# An antibody Fv against a bacterial toxin

The target is a bacterial toxin, or possibly one domain of it: MASTGVHPRVCLRHPELSEDDVLAAWKGVIASSPRLQKDRDEYVAVGFDGNGRLLEMVAVRGANGHWLIYHAMTPPSARTLGELGMGR

The starting Fv, with VH and VL each numbered sequentially, was: VH: QVQLEQSGAEVKKPGSSVKVSCKASGPKITSHFISWVRQAPGQGLEWMGRILPALDLTNYAQKFQGRVTFTADKSTATSYMELRSLKSEDTAVYYCARDESIYYTLVIRVWGLGTTVTVSS VL: DIVMTQSPLSLPVIPGEPASISCRSSQSLVGFNGKNLLDWYLQKPGQSPQLLIYLGSNRASGVPDRFSGSGSGTDFTLTISRVEAEDVGVYYCLQTYNSKSPTFGGGTKLEIK

This is the structural model for those sequences.
């Protein structure tokens, strides 16, 4: 099965998030949208982590078929919510 | 076991608004999306949007953007759909449904019984 | 929006015989998880819709195993191996590939000859 990893920069930029939090949110994705990129498969998503927080995430699928989450933060930005068709 | 109870049938005049309620019974579910789907007589299903009551987040189908508003009252576990500027084409059965997260998507799982809205002069 | 085209529009069937219902999308529904983001619903006469199949091929709880979903990418099939009288109704596919704008197919009415 394809595996999913978390880029080290995510937790460095957002030390309140652990890799386990991000991976939990990835399993708990409730909305996602592809981004059209010529040279890679990229998705924006939101999901609930194990602590009830809603995380935004951006992930890319590499040539080997595995996923790398290279951006995550909480709460989701207005831009990300808009990209997913959500708002207040 | 979750059940969704919808308000009763409505007869409305063109140009008016309708507000349909959807009350969840059973375990606390304010952390799940509630979808709204309508079905005109003899026609197919049409997804209108969804609301996540816990975070007051909404997702409106483009066709209804600007005409529909979803709200929720967490204390009563009740969600509402208000459709404004009604036209005869809005005559339909309006369903609420609870979405569940399954493998990176939302799946519409539990459906209310529907609320018939008739728009006529 | 992703356009979902179902065929046939009406499908008369003799009980005990197989039935197949087709759903085609205007673009691939393969999501970032490698799953087909397509679900199937049945609306029996006078009832609310009920989930039959999710993620292309997974039967929902309580759905008989005579129902199966297959296909990938843009072409999907719901198969009933032996139709029973209780299977009458309108079948809808739903794409959830674009969570911003899920869209239903137009429906296929299954009826007994």
């Amino acid at each position: 099965m394809a595996s999913t990893g978390v880029h080290p920069r995510v937790c460095l930029r957002h030390p309140e998030l652990s890799e386990d939090d991000v991976l939990a949110a990835w399993k708990g994705v409730i909305a996602s949208s592809p981004r059209l990129q010529k040279d890679r498969d990229e998705y924006v998503a939101v999901g609930f982590d194990g602590n009830g927080r809603l995380l935004e995430m951006v992930a890319v699928r590499g040539a080997n078929g595995h996923w790398l989450i290279y951006h995550a933060m909480t709460p989701p930005s207005a831009r990300t919510l808009g990209e997913l068709g959500m708002g207040r | 076991q979750v059940q969704l109870e919808q308000s009763g049938a409505e007869v409305k005049k063109p140009g008016s608004s309708v507000k349909v309620s959807c009350k969840a019974s059973g375990p606390k579910i304010t952390s799940h999306f509630i979808s709204w789907v309508r079905q005109a007589p003899g026609q197919g299903l049409e997804w209108m949007g969804r609301i996540l009551p816990a975070l007051d987040l909404t997702n409106y189908a483009q066709k209804f953007q600007g005409r529909v508003t979803f709200t929720a009252d967490k204390s009563t576990a009740t969600s509402y759909m208000e459709l404004r500027s009604l036209k005869s084409e809005d005559t339909a059965v309006y369903y609420c449904a609870r979405d569940e997260s399954i493998y990176y998507t939302l799946v519409i799982r539990v459906w209310g019984l529907g609320t018939t809205v008739t728009v006529s002069s | 929006d992703i356009v979902m085209t179902q065929s046939p529009l009406s499908l008369p069937v003799i009980p005990g015989e197989p039935a197949s219902i087709s759903c085609r999308s205007s673009q691939s529904l393969v999501g970032f998880n490698g799953k087909n983001l397509l679900d199937w619903y049945l609306q029996k006469p006078g009832q609310s819709p009920q989930l039959l199949i999710y993620l292309g091929s997974n039967r929902a709880s309580g759905v008989p195993d005579r129902f199966s979903g297959s296909g990938s990418g843009t072409d999907f099939t719901l198969t009933i191996s032996r139709v029973e009288a209780e299977d009458v109704g309108v079948y809808y596919c739903l794409q959830t590939y674009n969570s911003k704008s899920p869209t239903f197919g137009g429906g296929t009415k299954l009826e007994i000859k």

All structures and binding effects described here are model predictions, and experiments might show otherwise.

## The target surfaces at Trp26 and Phe48

Trial 1 combined VH Tyr104Leu with VL Gly31Tyr, and predicted binding was weaker than for the starting design. VH Tyr104 had rested against target Trp26 and Lys27, while VL Gly31 had only grazed target Tyr43. The variant could not be placed reliably, so its contacts were unknown. Losing the broad ring or adding bulk in place of glycine could have been responsible.

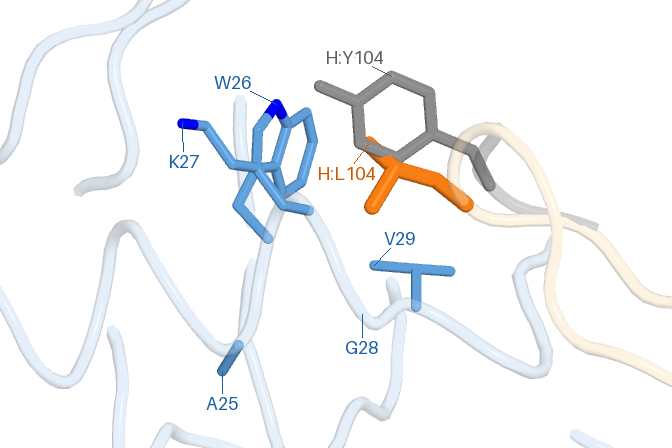
VH Tyr104Leu near target Trp26 and Lys27, with the variant laid onto the earlier pose, the old side chain gray, the new one orange and target residues blue. Only one of the repeated predictions is pictured each time, with dashes for its possible hydrogen bonds; the description keeps to bonds found in a majority of the models.

In trial 2, VH Leu55Pro, VH Ser101Asp and VL Phe32Leu together reduced predicted binding. VH Leu55 had lain against target Phe48, VH Ser101 had brushed target Gly28 to Ile30, and VL Phe32 had sat among target Trp26, Val29, Ser32, Tyr43 and Trp67. No dependable pose emerged. Proline restricts a loop's backbone and aspartate is costly to bury, but neither could be singled out.

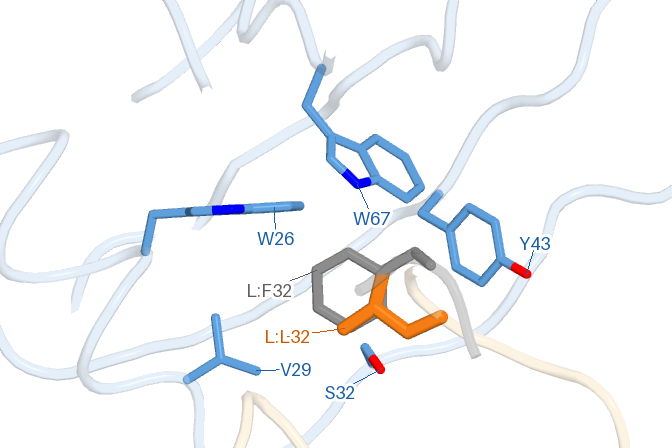
VL Phe32Leu among target Trp26, Val29, Ser32, Tyr43 and Trp67.

Trial 3, with VH Leu55Thr, VH Leu57Ile and VH Ser101Asp, came out far behind in the prediction. The two leucines had covered target Phe48 and Leu81, respectively, and their β-branched replacements may have fitted less well. The aspartate shared with trial 2 was another suspect, though the binding mode was again uncertain. The starting design remained the running best.

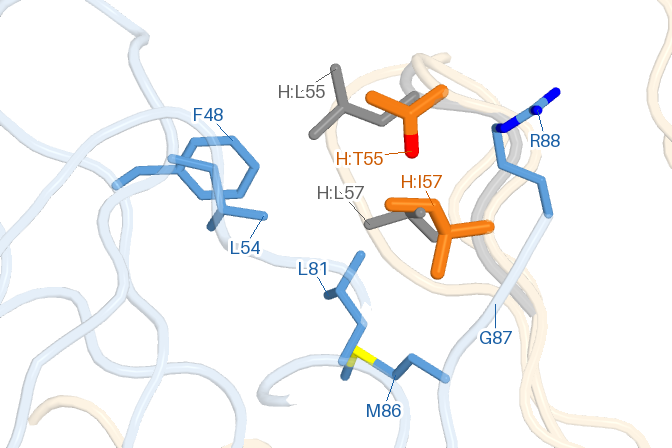
VH Leu55Thr and VH Leu57Ile near target Phe48, Leu54 and Leu81, with the variant laid onto the earlier pose.

## The light-chain loops and CDR-H2

Trial 4 paired VL Phe32Leu with VL Tyr97Asn, and predicted affinity increased. The leucine kept all five of the phenylalanine's partners, so this largely hydrophobic site did not require a ring. VL Asn97 gave up the tyrosine's packing against target Pro34 and its hydrogen bond to target Tyr43, and VH Asn59 lost a hydrogen bond to the backbone of target Gly85. These contacts did not explain the gain. Both mutations entered the running best.

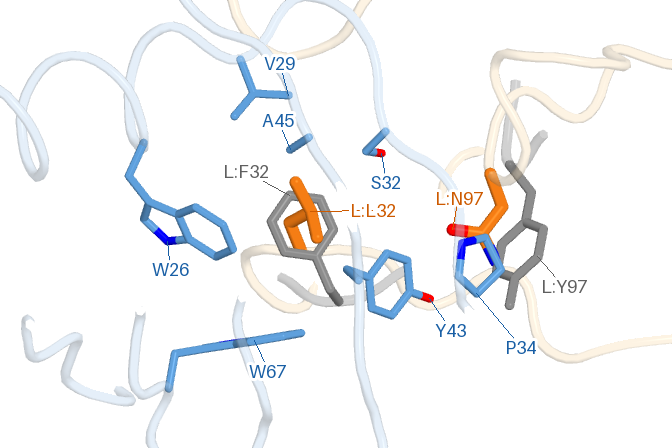
VL Phe32Leu and VL Tyr97Asn near target Trp26, Pro34, Tyr43 and Trp67.

With VH Leu57Trp and VL Asn98Gln in trial 5, predicted binding was much weaker. In the running best, VH Leu57 lay against target Met86 and VL Asn98 formed a hydrogen bond with target Ser33. The variant had no trustworthy pose. Tryptophan may have been too large for its site, or the longer glutamine may have misplaced the amide.

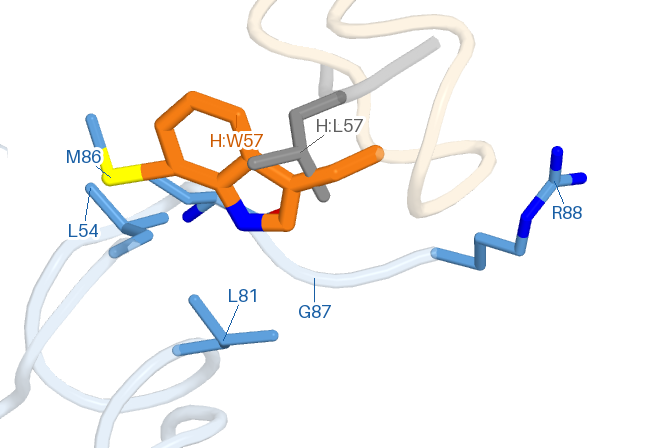
VH Leu57Trp near target Leu81, Met86 and Arg88.

Trial 6 introduced VH Asp56Gly and VL Asn33Met, which came out ahead in the prediction. VL Asn33 had made no lasting contact, whereas methionine reached target Ala2, Trp26 and Trp67. Its flexible, nonpolar side chain suits tryptophan rings and plausibly supplied the gain, although it was not tested alone. VH position 56 stayed at the fringe of target Gly87 and Arg88. Both mutations were carried forward.

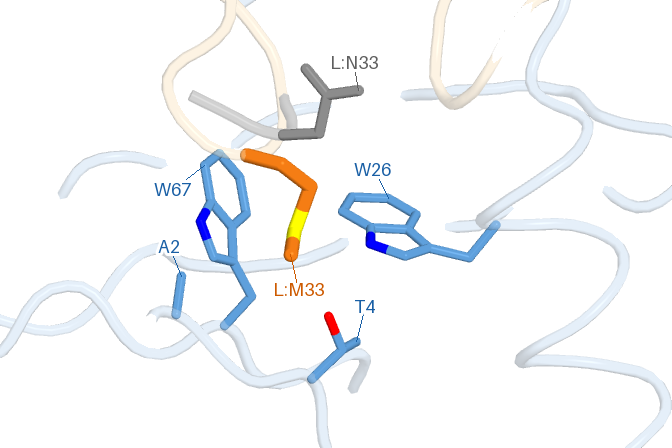
VL Asn33Met beside target Ala2, Trp26 and Trp67.

Predicted affinity decreased sharply in trial 7, which combined VH Tyr103Leu and VL Leu32Tyr. VL Tyr32 retained only target Trp26 and Val29 of the leucine's five partners. VH position 103 lost target Lys27, and neighboring VH Tyr104 lost its packing against target Trp26 and Lys27 and its backbone hydrogen bond to the latter. VL Ser99 gained a contact with target Ser32. Since phenylalanine had fitted at VL position 32, the extra hydroxyl may have been hard to accommodate.

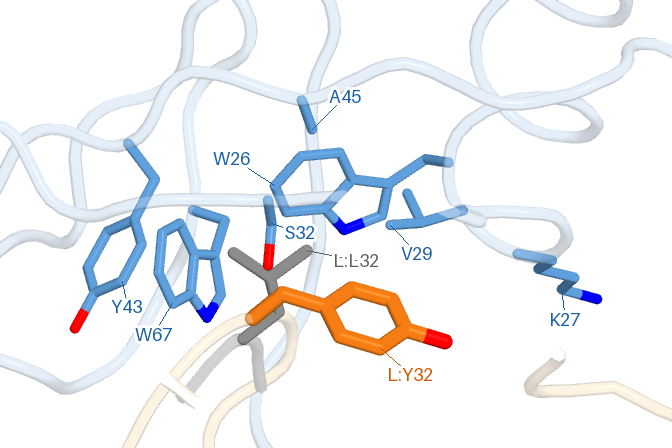
VL Leu32Tyr near target Trp26, Val29, Ser32, Tyr43 and Trp67.

## The target's C-terminal tail and the heavy-chain loops

In trial 8, VH Thr58Ala and VL Lys100Thr left predicted binding essentially unchanged. Alanine lost the threonine's side-chain hydrogen bond to target Gly87 but kept the one between the backbones. VL Thr100 no longer reached target Leu84 and Gly85, and VL Ser99 lost target Ala31. New contacts may have compensated: VH Leu57 met target Gly87, and VH Ser101 bonded to the backbone of target Gly28. Neither mutation was kept.

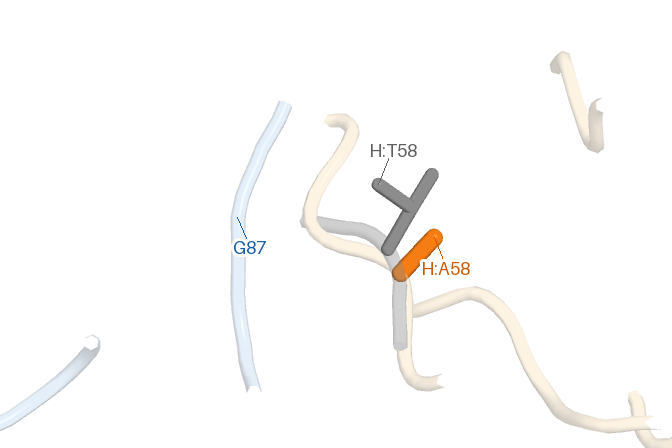
VH Thr58Ala beside target Gly87.

Trial 9 tested VH Tyr103Gln with VH Thr105Val, and predicted affinity stayed about level. Glutamine gave up the tyrosine's contact with target Lys27, while valine, similar in shape to threonine, still skimmed target Val29. VH Tyr104 lost its backbone hydrogen bond to target Lys27, and VL Met33 lost target Ala2. These contacts apparently mattered little here. The running best stayed as it was.

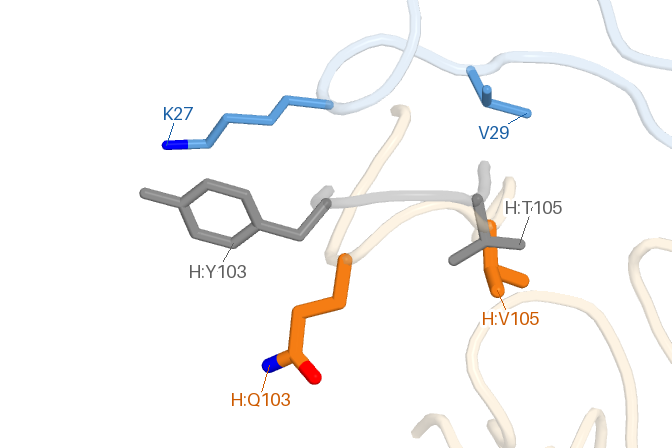
VH Tyr103Gln and VH Thr105Val near target Lys27 and Val29.

VH Ser31Gly and VH Leu52Arg, in trial 10, greatly reduced predicted binding. Both original residues had lain against target Phe48. The Fv now adopted a different pose, with VH Arg52 hydrogen-bonded to target Ser33 and the backbone of target Glu83, and VH Gly31 loosely near target Leu84 and Gly85. Removing one side chain and putting a charge on the other probably made the Phe48 patch a poor match, and the pair was discarded.

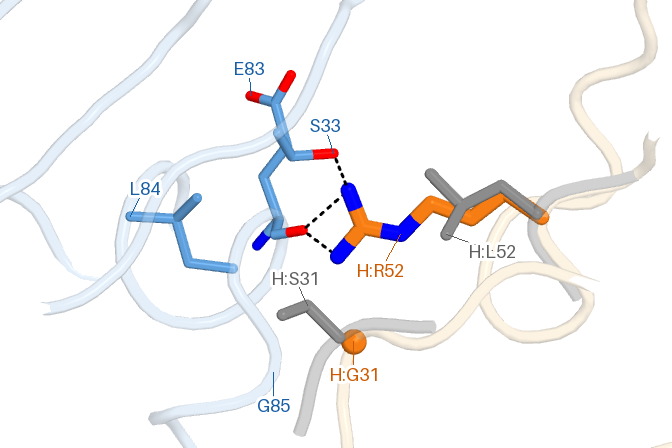
VH Leu52Arg and VH Ser31Gly near target Ser33, Glu83, Leu84 and Gly85, with the old binder laid onto the new pose.

## The target's Lys27 to Pro34 stretch and its surroundings

Trial 11 brought in VL Gly34Asp and VL Ser99Glu, and predicted binding was stronger. VL Gly34 had merely brushed target Trp67, but aspartate lay against target Arg61 and formed a salt bridge with it. VL Glu99 kept the contact with target Ala31 and traded a hydrogen bond to the backbone of target Ser32 for packing there. VH Asn59 gained a hydrogen bond to the backbone of target Leu84. The charge pairing was a likely, though unisolated, contributor. Both mutations joined the running best.

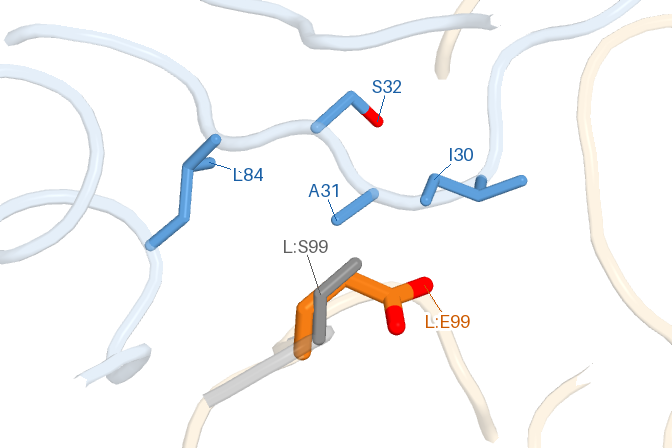
VL Ser99Glu near target Ile30, Ala31, Ser32 and Leu84.

Trial 12, comprising VH Ser101Ala, VH Tyr103Gln and VH Tyr104Phe, came out behind in the prediction. VH Phe104 still covered target Trp26 and Lys27 but lacked the backbone hydrogen bond, and the other two positions made little or no contact. VL Met33 lost target Ala2, and VL Glu99 lost target Ala31 and Ser32. Because the glutamine had been tolerated in trial 9, suspicion fell on the missing hydroxyls or on the combination.

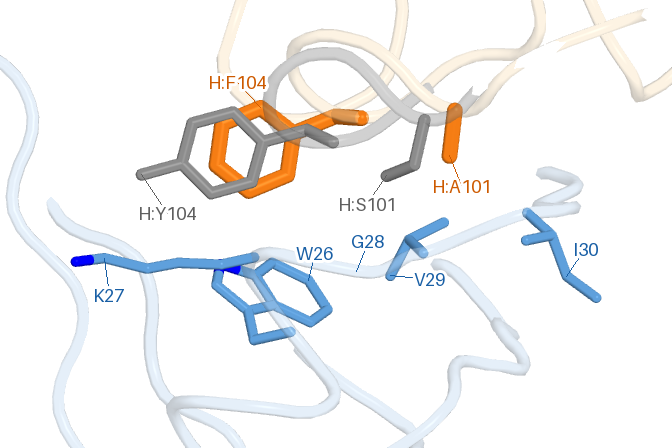
VH Tyr104Phe and VH Ser101Ala along target Trp26 to Ile30.

In trial 13, VH Lys28Ile and VH Phe33Ala improved predicted binding. VH position 28 had no stable contact before or after, and alanine abandoned the phenylalanine's contacts with target Ile30 and Met86. However, VH Leu52 now reached target Ile30, VH Thr30 met target Phe48, and VH Thr105 formed a backbone hydrogen bond with target Val29. VL Asp34 and VL Glu99 lost packing against target Arg61 and Ser32, respectively. Removing the ring may have let the heavy-chain loops settle closer. Both mutations were retained.

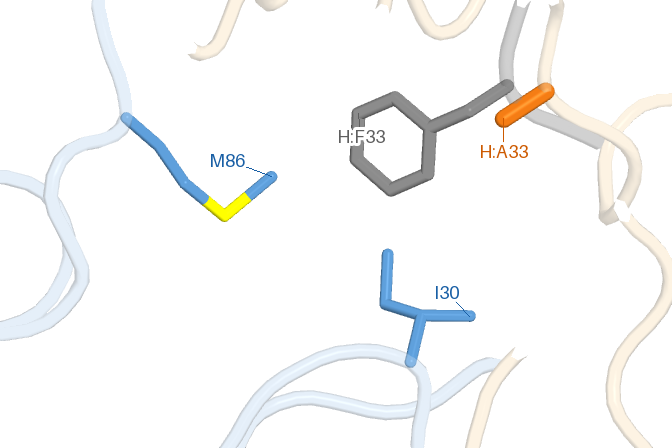
VH Phe33Ala near target Ile30 and Met86.

Predicted affinity increased in trial 14 with VH Ala54Ser, VH Ser101Ala and VL Asn97Phe. Phenylalanine restored the contact with target Pro34, and aromatic rings often stack well on proline. VH Ser54 came within light contact of target Phe48, while VH Ala101 gave up hydrogen bonds to the backbone of target Gly28 and Val29. VL Glu99 gained one to the backbone of target Ser32, and VL Met33 lost target Ser3. All three mutations were carried forward, suggesting that the alanine alone had not caused the decline in trial 12.

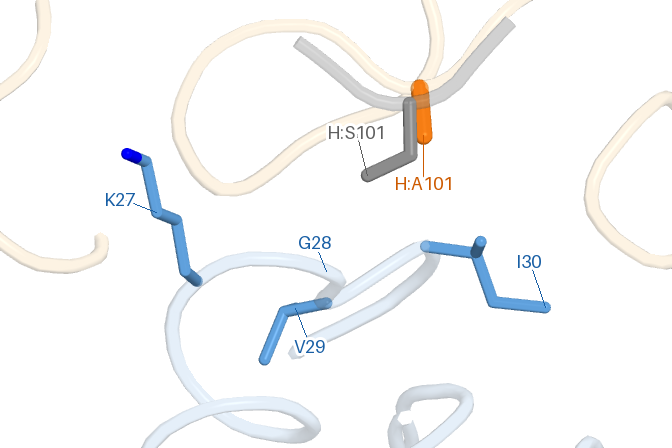
VH Ser101Ala beside target Lys27, Gly28, Val29 and Ile30.

## CDR-H3 and the surface around target Trp67

Trial 15 combined VH Thr105Ser with VL Gly31Val and fell far behind in the prediction. VH Thr105 had bonded to target Val29 through its backbone, and VL Gly31 had lain at the edge of target Tyr43 and Trp67. The variant's placement was unresolved. As in trial 1, replacing this glycine may have crowded or strained the loop. Alternatively, VH position 105 may have needed the β-branching that threonine and valine share.

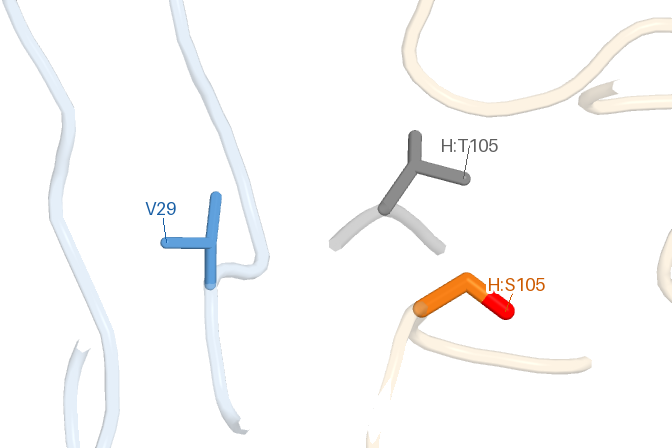
VH Thr105Ser beside target Val29.

For VH Glu100Val and VL Pro102Tyr in trial 16, predicted binding was about the same. Neither position consistently touched the target before or after mutation, which probably explained why such large chemical changes mattered so little. Neither was adopted.

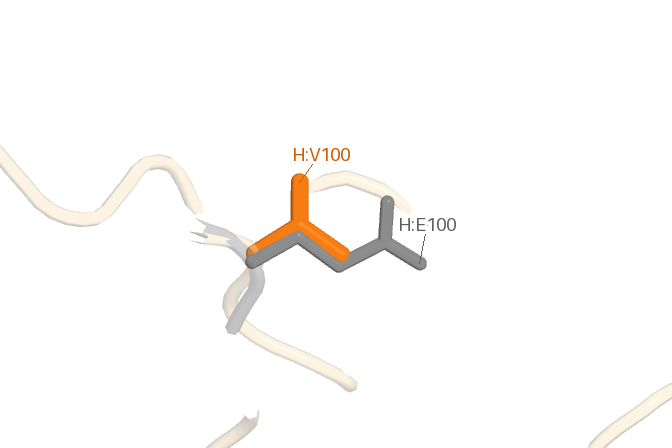
VH Glu100Val, with no target residue close enough to be drawn.

In trial 17, VH Leu55Trp and VL Leu32His made predicted binding far weaker. Tryptophan preserved the leucine's contacts with target Phe48, Leu54 and Arg88. Histidine lost target Ser32 but kept the other four partners and added a hydrogen bond involving target Trp67. Elsewhere, VH Thr30 lost target Phe48, VH Asn59 lost its bond to target Leu84, and VL Phe97 lost target Pro34. A polar ring in a hydrophobic site, or the bulk of tryptophan, may have shifted the Fv. Neither mutation was kept.

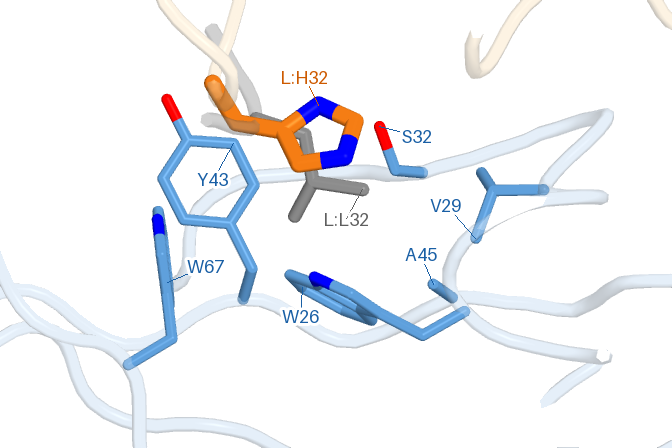
VL Leu32His among target Trp26, Val29, Ser32, Tyr43 and Trp67.

## The interface as a whole

The best design overall came from trial 14, with a confidently modelled interface and far stronger predicted binding than the start. It carried VH Lys28Ile, Phe33Ala, Ala54Ser, Asp56Gly and Ser101Ala, and VL Phe32Leu, Asn33Met, Gly34Asp, Tyr97Phe and Ser99Glu.

Its sequence was: VH: QVQLEQSGAEVKKPGSSVKVSCKASGPIITSHAISWVRQAPGQGLEWMGRILPSLGLTNYAQKFQGRVTFTADKSTATSYMELRSLKSEDTAVYYCARDEAIYYTLVIRVWGLGTTVTVSS VL: DIVMTQSPLSLPVIPGEPASISCRSSQSLVGLMDKNLLDWYLQKPGQSPQLLIYLGSNRASGVPDRFSGSGSGTDFTLTISRVEAEDVGVYYCLQTFNEKSPTFGGGTKLEIK

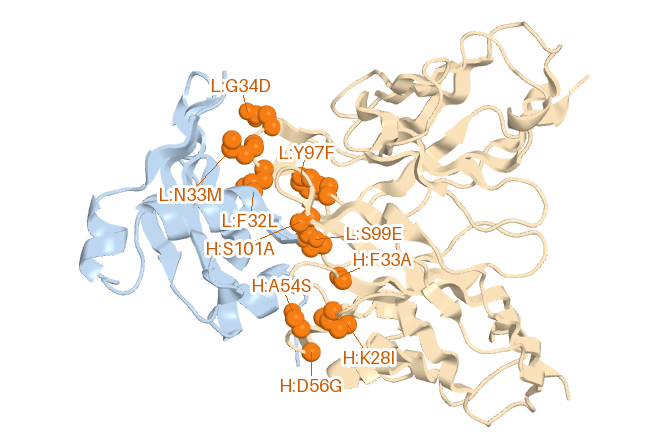
The whole final complex, with the target pale blue, the binder pale orange and the side chains that differ from the start as orange spheres.

The predictions favored nonpolar side chains on two target surfaces. Around target Trp26, Tyr43 and Trp67, these were VL Leu32 and Met33, with the ring of VH Tyr104 alongside. Across target Ile30, Phe48, Leu54 and Leu81, they were VH Leu52, Leu55, Leu57 and Leu106, accompanied by a small residue at VH position 33.

Around these surfaces, the favored design placed an acid at VL position 34 opposite target Arg61 and a phenylalanine at VL position 97 against target Pro34. Hydrogen bonds to the target's backbone came from VH Thr58 and Asn59 at the C-terminal tail, VH Thr105 at Val29 and VL Glu99 at Ser32.

The predictions disfavored variants with polar rings at VL position 32, replacements for VL Gly31, a charge at VH position 52 or 101, or substitutes for VH Leu55, Leu57 or Tyr104. Every trial changed several residues together, so these preferences remain inferences about individual positions.